# Fitting an antibody to a mixed polar and nonpolar surface

A site that mixes nonpolar side chains with charges of both signs poses a chemical problem: a binder must cover the oily patches without leaving charged groups cut off from water and unpaired. Here an antibody Fv faces such a site on a carrier domain-containing protein from Nocardia. All structures and binding effects are model predictions, and experiments might show something different.

Target: MRDFELDDLSRLYRACEGADVDLTDKTLDEPFAELGLDSLATIELAERIQREWHVRIPMLLPNETVEILRTPRLALQYVNKLLAAAHEQQ

Starting antibody: VH: QVQLQESGPGLVKPSQTLSLTCSFSGFAGPLIKFPVGWIRQPSGKGLEWLAHIDDEDETSYNPSLKSRLTISKDTSKNQVSLKITSVTAADTAVYFCARPVPHLPIFLSWGQGTLVTVSS VL: DIQMTQSTSSLSASVGDRVTITCRASQSIKEDLNWYQQKPGKAVKLLIYWASVRKSGVPSRFSGSGSGTDYTLTISSLQQEDFATYFCQQGKELSVTFGQGTKLEIK

The predicted pose of the binder on its target:
Amino acid sequence: MRDFELDDLSRLYRACEGADVDLTDKTLDEPFAELGLDSLATIELAERIQREWHVRIPMLLPNETVEILRTPRLALQYVNKLLAAAHEQQ
Amino acid sequence: QVQLQESGPGLVKPSQTLSLTCSFSGFAGPLIKFPVGWIRQPSGKGLEWLAHIDDEDETSYNPSLKSRLTISKDTSKNQVSLKITSVTAADTAVYFCARPVPHLPIFLSWGQGTLVTVSS
Amino acid sequence: DIQMTQSTSSLSASVGDRVTITCRASQSIKEDLNWYQQKPGKAVKLLIYWASVRKSGVPSRFSGSGSGTDYTLTISSLQQEDFATYFCQQGKELSVTFGQGTKLEIK
Repeated sequence: MRDFELDDLSRLYRACEGADVDLTDKTLDEPFAELGLDSLATIELAERIQREWHVRIPMLLPNETVEILRTPRLALQYVNKLLAAAHEQQ
Repeated sequence: QVQLQESGPGLVKPSQTLSLTCSFSGFAGPLIKFPVGWIRQPSGKGLEWLAHIDDEDETSYNPSLKSRLTISKDTSKNQVSLKITSVTAADTAVYFCARPVPHLPIFLSWGQGTLVTVSS
Repeated sequence: DIQMTQSTSSLSASVGDRVTITCRASQSIKEDLNWYQQKPGKAVKLLIYWASVRKSGVPSRFSGSGSGTDYTLTISSLQQEDFATYFCQQGKELSVTFGQGTKLEIK
């Protein structure tokens, strides 16, 4: 599986309730809360990433999920670490 | 908000097995589906990572202590346990359980710690 | 193992001071560096992860920086509640290691 990139994240983000912009390099460090996603919509984003990219994102504790996915940069970093870990298990 | 609480024996004699338990409260879900780690701090010293069990029950141990450590989950009690065999005075410490991010050793939340003294 | 060194074990400062705590890794850890705050009888608290990301709810006076082997935690204007012991921790290897701690004491 190739690396998870900003365009991939932007497309999945745009499908979530409250999203209304494209993600760019200028928004990398903007919290998703400032980009229109409440906690429920951030969990929706996590579920969309998990389904499409075949990673397991912990959603049992929503506050921790929201923390690790708080900004586009953090989401990219976290998902790519998950993809790297899955590759090593092969 | 999930809270972690360590429980331990307080006092253990040398050569015995030290058993520690981490319990979880503050939410209504399956506790054992998240990762847990154990970290200790001898008096006046720094923190030492001991063991980790992840959300898929994969375990990792501090290599210098691996032969003496066992981490496990008890699904019936929603608890994570750590056992340390053949203890000595060097095992006297405050023991913490902590919750890392899955697959990343970033410890988001910690218990308050429990003191264990190894003494005759 | 990657050794983490905090060269200063104790630091005295006054409320309002700018404080910098340093941490050095024995090899490059590529910003996989976390900072924690410890107060006696309290749960350890995550402040900074990935060298520079402030955890939600941590006051903005805390910041982290660094790369490669050299990292710093900065408190821009010290408050009474900031007197504590601070630990760095590398997360590059699964067998994580901590610095020995820097105790920040009231002057």

Numbering is sequential along each chain. Each variant is built on the running best and compared with it.

## The edges of the site

Does the light-chain K55P variant hold on to the target more tightly? Seemingly yes, by prediction, and it becomes the running best. Lysine and proline at this CDR-L2 position both only graze target Glu67 and Arg70, and light-chain Tyr49 stops packing against Glu67. The contacts do not explain the gain, though removing a positive charge near Arg70 may help.

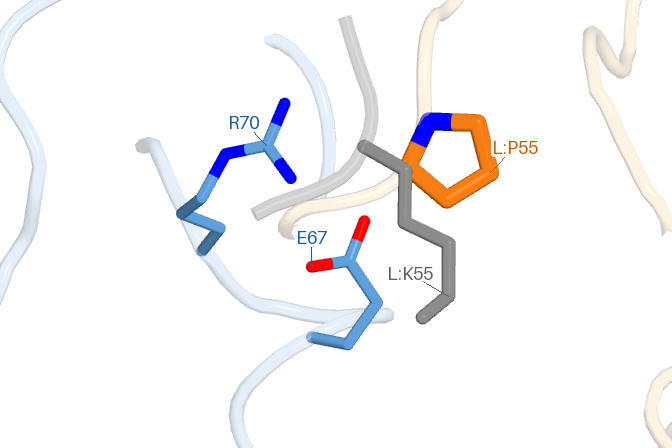
Light-chain K55P beside target Glu67 and Arg70, with the old side chain gray, the new one orange and target residues blue. In every panel, a dashed line is a polar contact in that particular model; a bond that most other predictions lack is treated as absent in the text.

How does heavy-chain F34V alter the way the binder recognises the target? Predicted recognition improves, and the substitution is kept. The CDR-H1 phenylalanine only brushes target Leu60, while the smaller valine brushes Leu60 and Leu61. Such faint contacts leave the cause unclear.

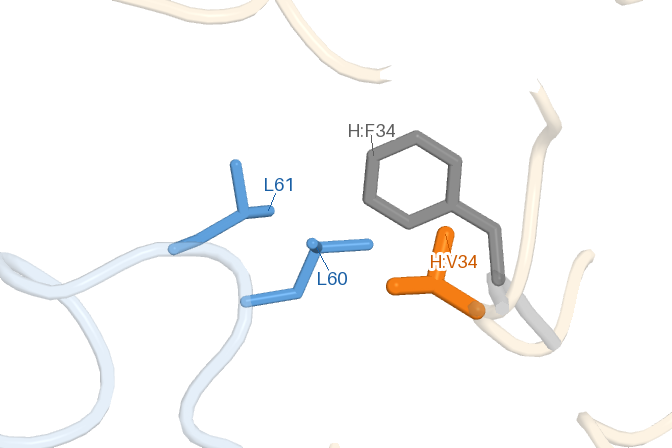
Heavy-chain F34V beside target Leu60 and Leu61.

How would light-chain E93D change the interaction with the target? It likely wouldn't change it, the prediction says, so the glutamate stays. Neither acid makes a lasting target contact from this CDR-L3 position.

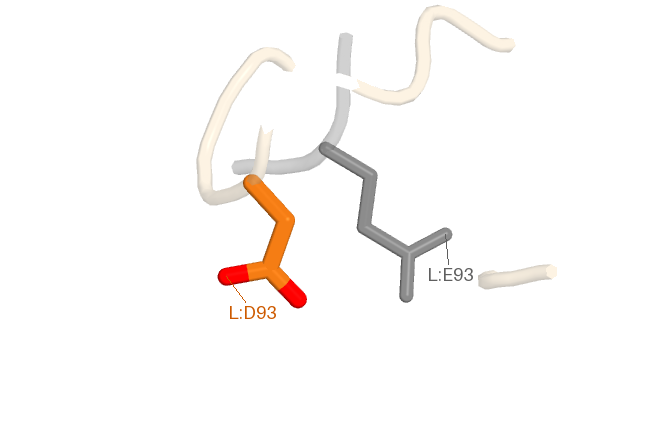
Light-chain E93D, with no target residue close enough to draw.

## The heavy-chain loops around target Glu64

Does binding get worse or better with heavy-chain P102F and H103G together? Far better, according to the prediction, and both join the running best. In CDR-H3, Pro102 rests against target Pro58, whereas Phe102 lies against target Glu64, Ile68 and Tyr78 and makes a backbone hydrogen bond to Tyr78. Heavy-chain Gly103 gives up the histidine's hydrogen bond to target Arg56 and its packing against Arg56 and Leu82. Heavy-chain Leu108 also loses its packing on target Glu64, and light-chain Tyr49 its hydrogen bond to target Glu67. The ring may cover nonpolar surface while glycine frees the loop, but neither can take sole credit.

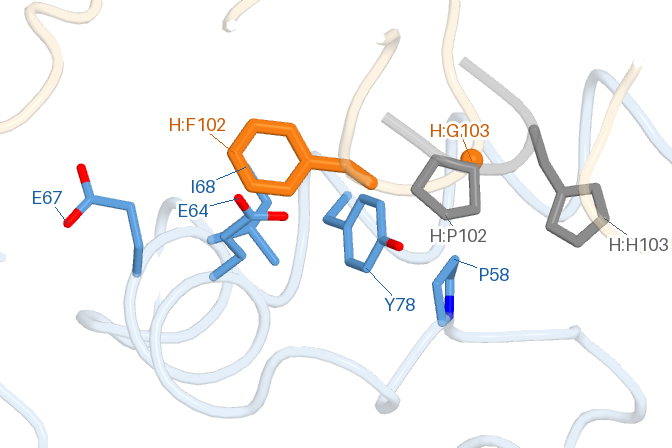
Heavy-chain P102F and H103G near target Pro58, Glu64, Ile68 and Tyr78, with the old binder laid onto the new pose.

Does the heavy-chain R99D variant grip the target more tightly? Seemingly not; its predicted grip loosens sharply, and the arginine stays. Arg99 in CDR-H3 forms a salt bridge with target Glu64. Aspartate puts a negative charge there instead, probably turning attraction into repulsion, and new contacts elsewhere do not compensate.

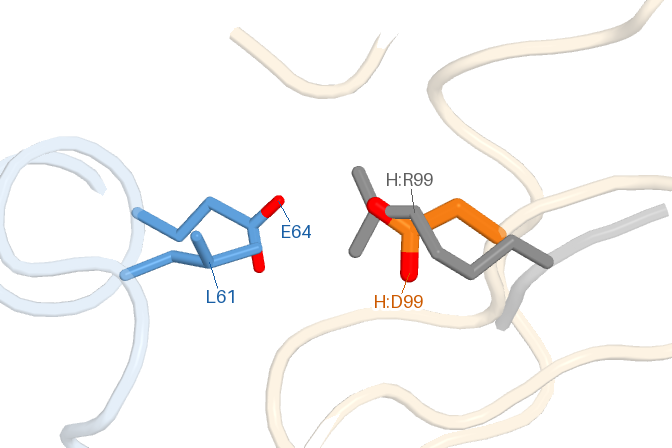
Heavy-chain R99D beside target Leu61 and Glu64.

How does heavy-chain V34F alter recognition? Computed recognition is essentially unchanged, so valine remains. In the current design valine has no stable target contact, and phenylalanine settles against target Leu60 and Leu61 without evident benefit. Valine's earlier advantage may depend on the surrounding loops.

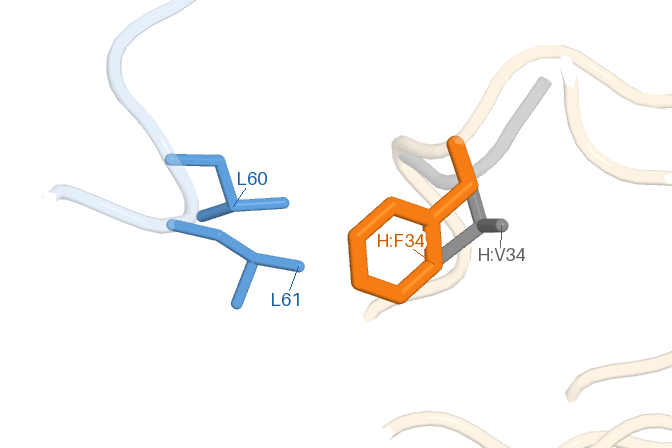
Heavy-chain V34F beside target Leu60 and Leu61.

How would heavy-chain V101N change the interaction? It is predicted to weaken it, and valine is retained. Both side chains only skim target Glu64, so the contacts offer little explanation. A polar amide may be less suited to this part of CDR-H3 than a branched hydrocarbon.

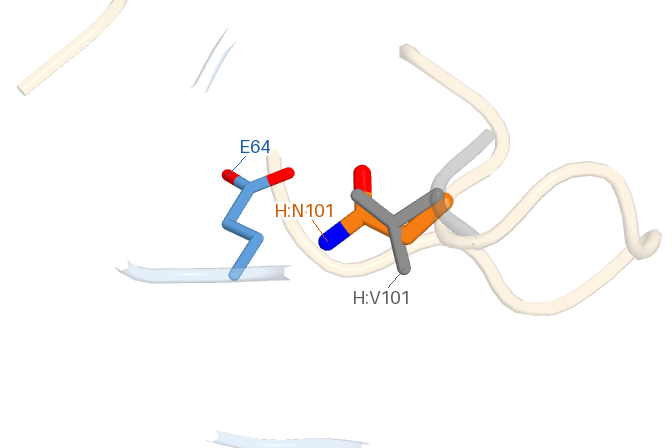
Heavy-chain V101N beside target Glu64.

## Nonpolar patches and their borders

Is binding worse or better with light-chain V53A? Worse, the model suggests, so the substitution is dropped. Valine in CDR-L2 packs against target Leu74, and alanine loses that contact, presumably because it is too short. A new contact between heavy-chain Ile32 and target Leu60 does not make up the difference.

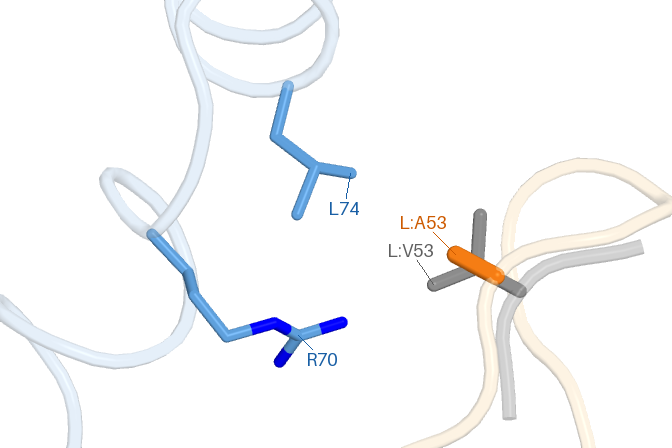
Light-chain V53A beside target Arg70 and Leu74.

Does the heavy-chain K33M variant hold on more firmly? Seemingly not; its modelled grip stays similar, and lysine stays. Charged or nonpolar, this CDR-H1 side chain hardly reaches target Leu60.

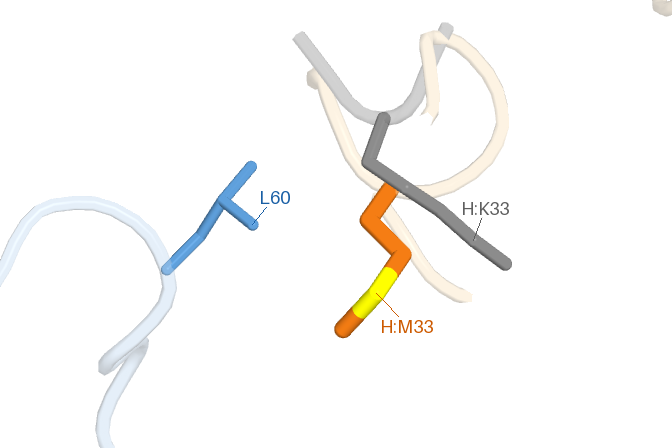
Heavy-chain K33M beside target Leu60.

How does heavy-chain F102L affect recognition of the target? Predicted recognition worsens, so phenylalanine is retained. Leucine keeps the backbone hydrogen bond to target Tyr78, but packs against target Arg56 and Pro58 instead of Glu64, Ile68 and Tyr78. This suggests that the ring's size or shape matters beyond simply being nonpolar.

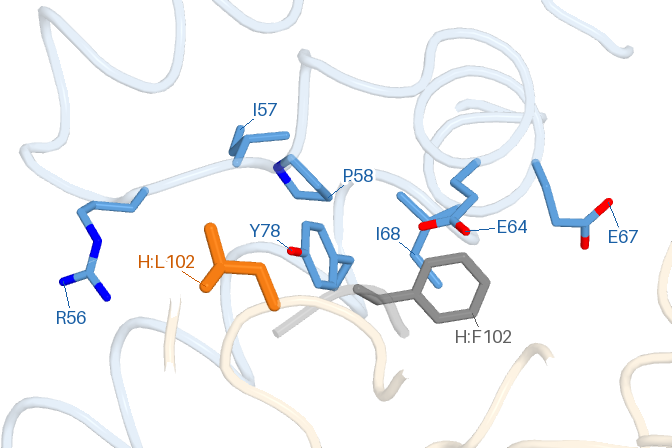
Heavy-chain F102L among target Arg56, Pro58, Glu64, Ile68 and Tyr78.

What would light-chain S56D do to the interaction? Little change is predicted, and serine remains. Serine in CDR-L2 hydrogen-bonds to target Glu67, while aspartate makes a backbone hydrogen bond to the same residue. Keeping a link may be why the added charge is tolerated.

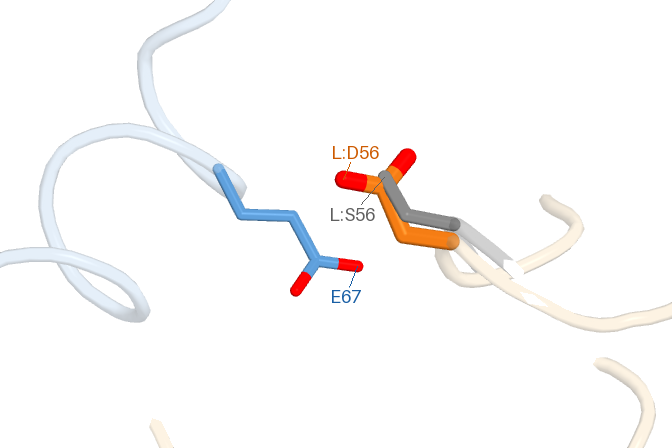
Light-chain S56D beside target Glu67.

Does binding get worse or better with heavy-chain D55E and F102P? Far worse, by prediction, and neither is kept. In CDR-H2, Asp55 forms a salt bridge with target Arg56, which the longer glutamate trades for packing against target Pro58. Heavy-chain Pro102 also lies against Pro58, keeping the backbone hydrogen bond to target Tyr78 but losing the ring's packing. Either loss could contribute.

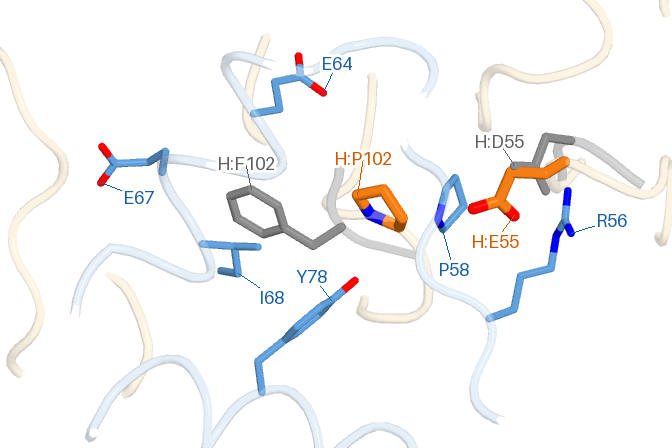
Heavy-chain D55E and F102P among target Arg56, Pro58, Glu64, Ile68 and Tyr78.

## The target's helices

Does the heavy-chain L104P variant hold the target more tightly? Seemingly yes; predicted binding improves, and it becomes the running best. Leucine in CDR-H3 packs against target Tyr78 and Leu82, whereas proline merely grazes target Lys81. The pose shifts: heavy-chain Val34 now meets target Met59 and Leu61, and heavy-chain Val2 meets Leu61, while heavy-chain Phe102 loses its packing against target Glu64, Ile68 and Tyr78. The gain plausibly comes from proline reshaping the loop and reseating the antibody.

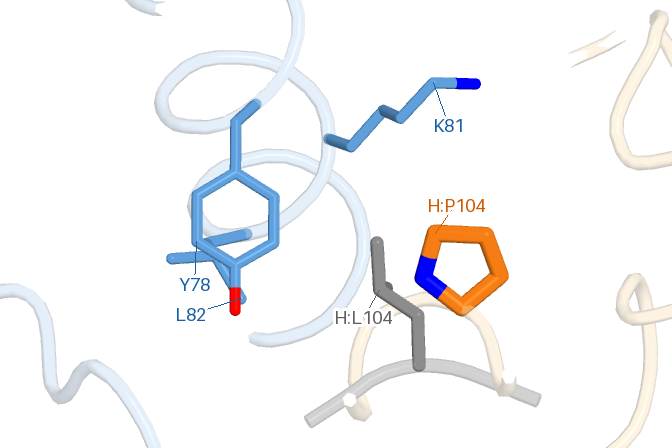
Heavy-chain L104P beside target Tyr78, Lys81 and Leu82.

How do light-chain Y49R and P55A alter recognition? Modelled recognition worsens, and both are discarded. Framework Tyr49 packs against target Glu67 and Ile68 and hydrogen-bonds to the side chain and backbone of Glu67. Arginine keeps only the backbone bond and the Ile68 contact, and brings a positive charge near target Arg70. Alanine, like proline, scarcely touches Glu67 and Arg70. The contacts point toward Y49R as the cause, but it is not tested alone.

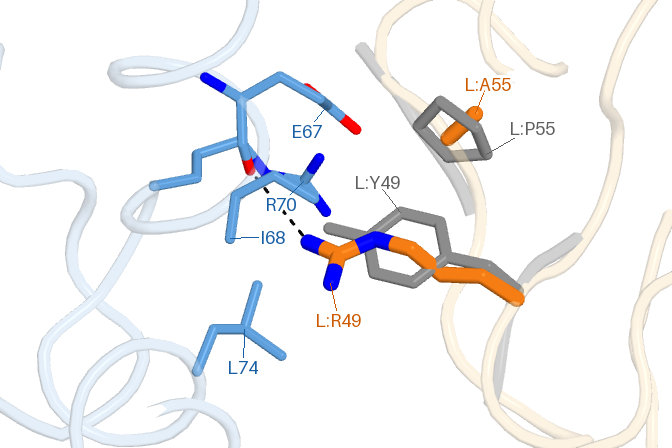
Light-chain Y49R and P55A near target Glu67, Ile68, Arg70 and Leu74.

How would heavy-chain L108H change the interaction? It is expected to weaken it, so leucine stays. Both CDR-H3 residues lie against target Glu64, but with histidine, heavy-chain Val34 loses its packing against target Leu61 and heavy-chain Val101 against target Tyr78. The harm may therefore be indirect.

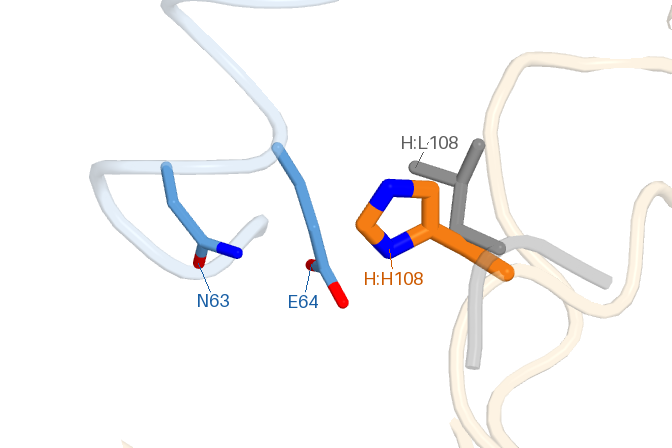
Heavy-chain L108H beside target Asn63 and Glu64.

## The target's loop and its surroundings

Is binding worse or better with heavy-chain V34A and P35W? Worse, as computed, and the running best stands. In CDR-H1, Val34 packs against target Met59 and Leu61, while alanine only brushes Met59. Tryptophan trades proline's Met59 contact for target Pro58, and heavy-chain Asp55 also stops packing against Met59. Poorer coverage of that methionine may be responsible, though the two substitutions cannot be separated.

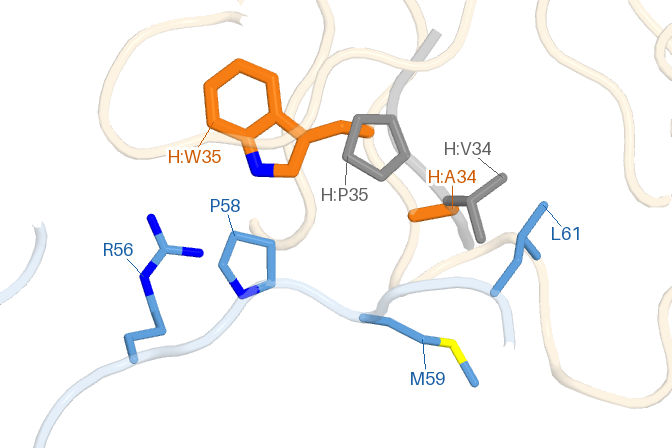
Heavy-chain V34A and P35W near target Arg56, Pro58, Met59 and Leu61.

Does the heavy-chain S109G variant hold on more tightly? Seemingly not; its predicted grip stays similar, and serine remains. This CDR-H3 residue only skims target Glu64, so glycine, with no steady contact, gives up little.

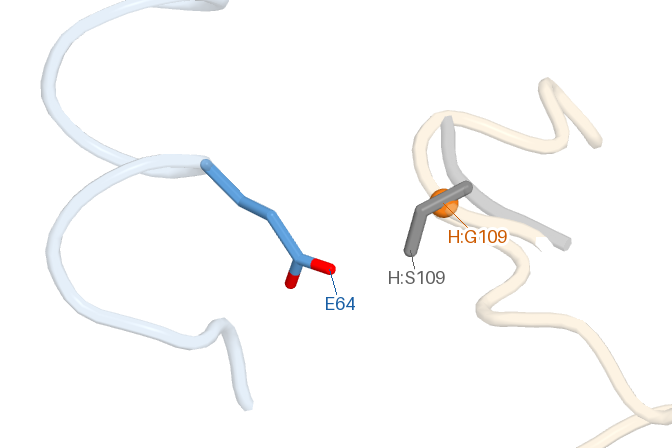
Heavy-chain S109G beside target Glu64.

How does heavy-chain D55K alter the way the binder recognises the target? Predicted recognition worsens greatly, and aspartate stays. Aspartate forms a salt bridge with target Arg56, packs against target Pro58 and Met59, and hydrogen-bonds to the Met59 backbone. Lysine keeps only the Met59 packing and sets a like charge beside Arg56. Repulsion probably unsettles the whole patch, since neighbouring heavy-chain contacts also disappear.

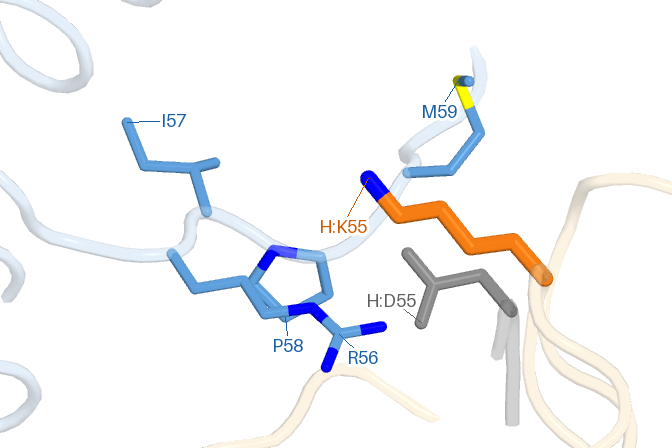
Heavy-chain D55K beside target Arg56, Ile57, Pro58 and Met59.

## The whole interface

The best design overall carries light-chain K55P and heavy-chain F34V, P102F, H103G and L104P. It is predicted to bind far better than the start, with a confidently modelled interface.

Its sequence: VH: QVQLQESGPGLVKPSQTLSLTCSFSGFAGPLIKVPVGWIRQPSGKGLEWLAHIDDEDETSYNPSLKSRLTISKDTSKNQVSLKITSVTAADTAVYFCARPVFGPPIFLSWGQGTLVTVSS VL: DIQMTQSTSSLSASVGDRVTITCRASQSIKEDLNWYQQKPGKAVKLLIYWASVRPSGVPSRFSGSGSGTDYTLTISSLQQEDFATYFCQQGKELSVTFGQGTKLEIK

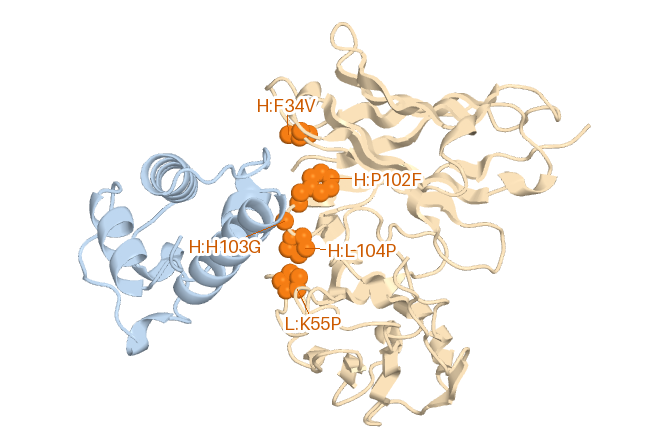
The whole final complex, with the target pale blue, the binder pale orange and side chains that differ from the start as orange spheres.

The predictions favor complementary charges, with heavy-chain Asp55 facing target Arg56 and heavy-chain Arg99 facing target Glu64. Light-chain Asp32 pairs with target Lys81, and light-chain Trp50 spreads across the target's helices, although neither is varied.

Around these charges, they favor nonpolar side chains: light-chain Val53 against target Leu74, heavy-chain Val101 against target Leu60, Ile68 and Tyr78, and leucine at heavy-chain position 108. CDR-H3 fares best with Phe102, Gly103 and Pro104, and the light chain with Pro55 and the aromatic, hydrogen-bonding Tyr49 beside target Glu67.

Above all, the predictions argue against reversing the charge at heavy-chain position 55 or 99. They also disfavor shrinking light-chain Val53, or replacing heavy-chain Val101 and Leu108 with the more polar asparagine and histidine.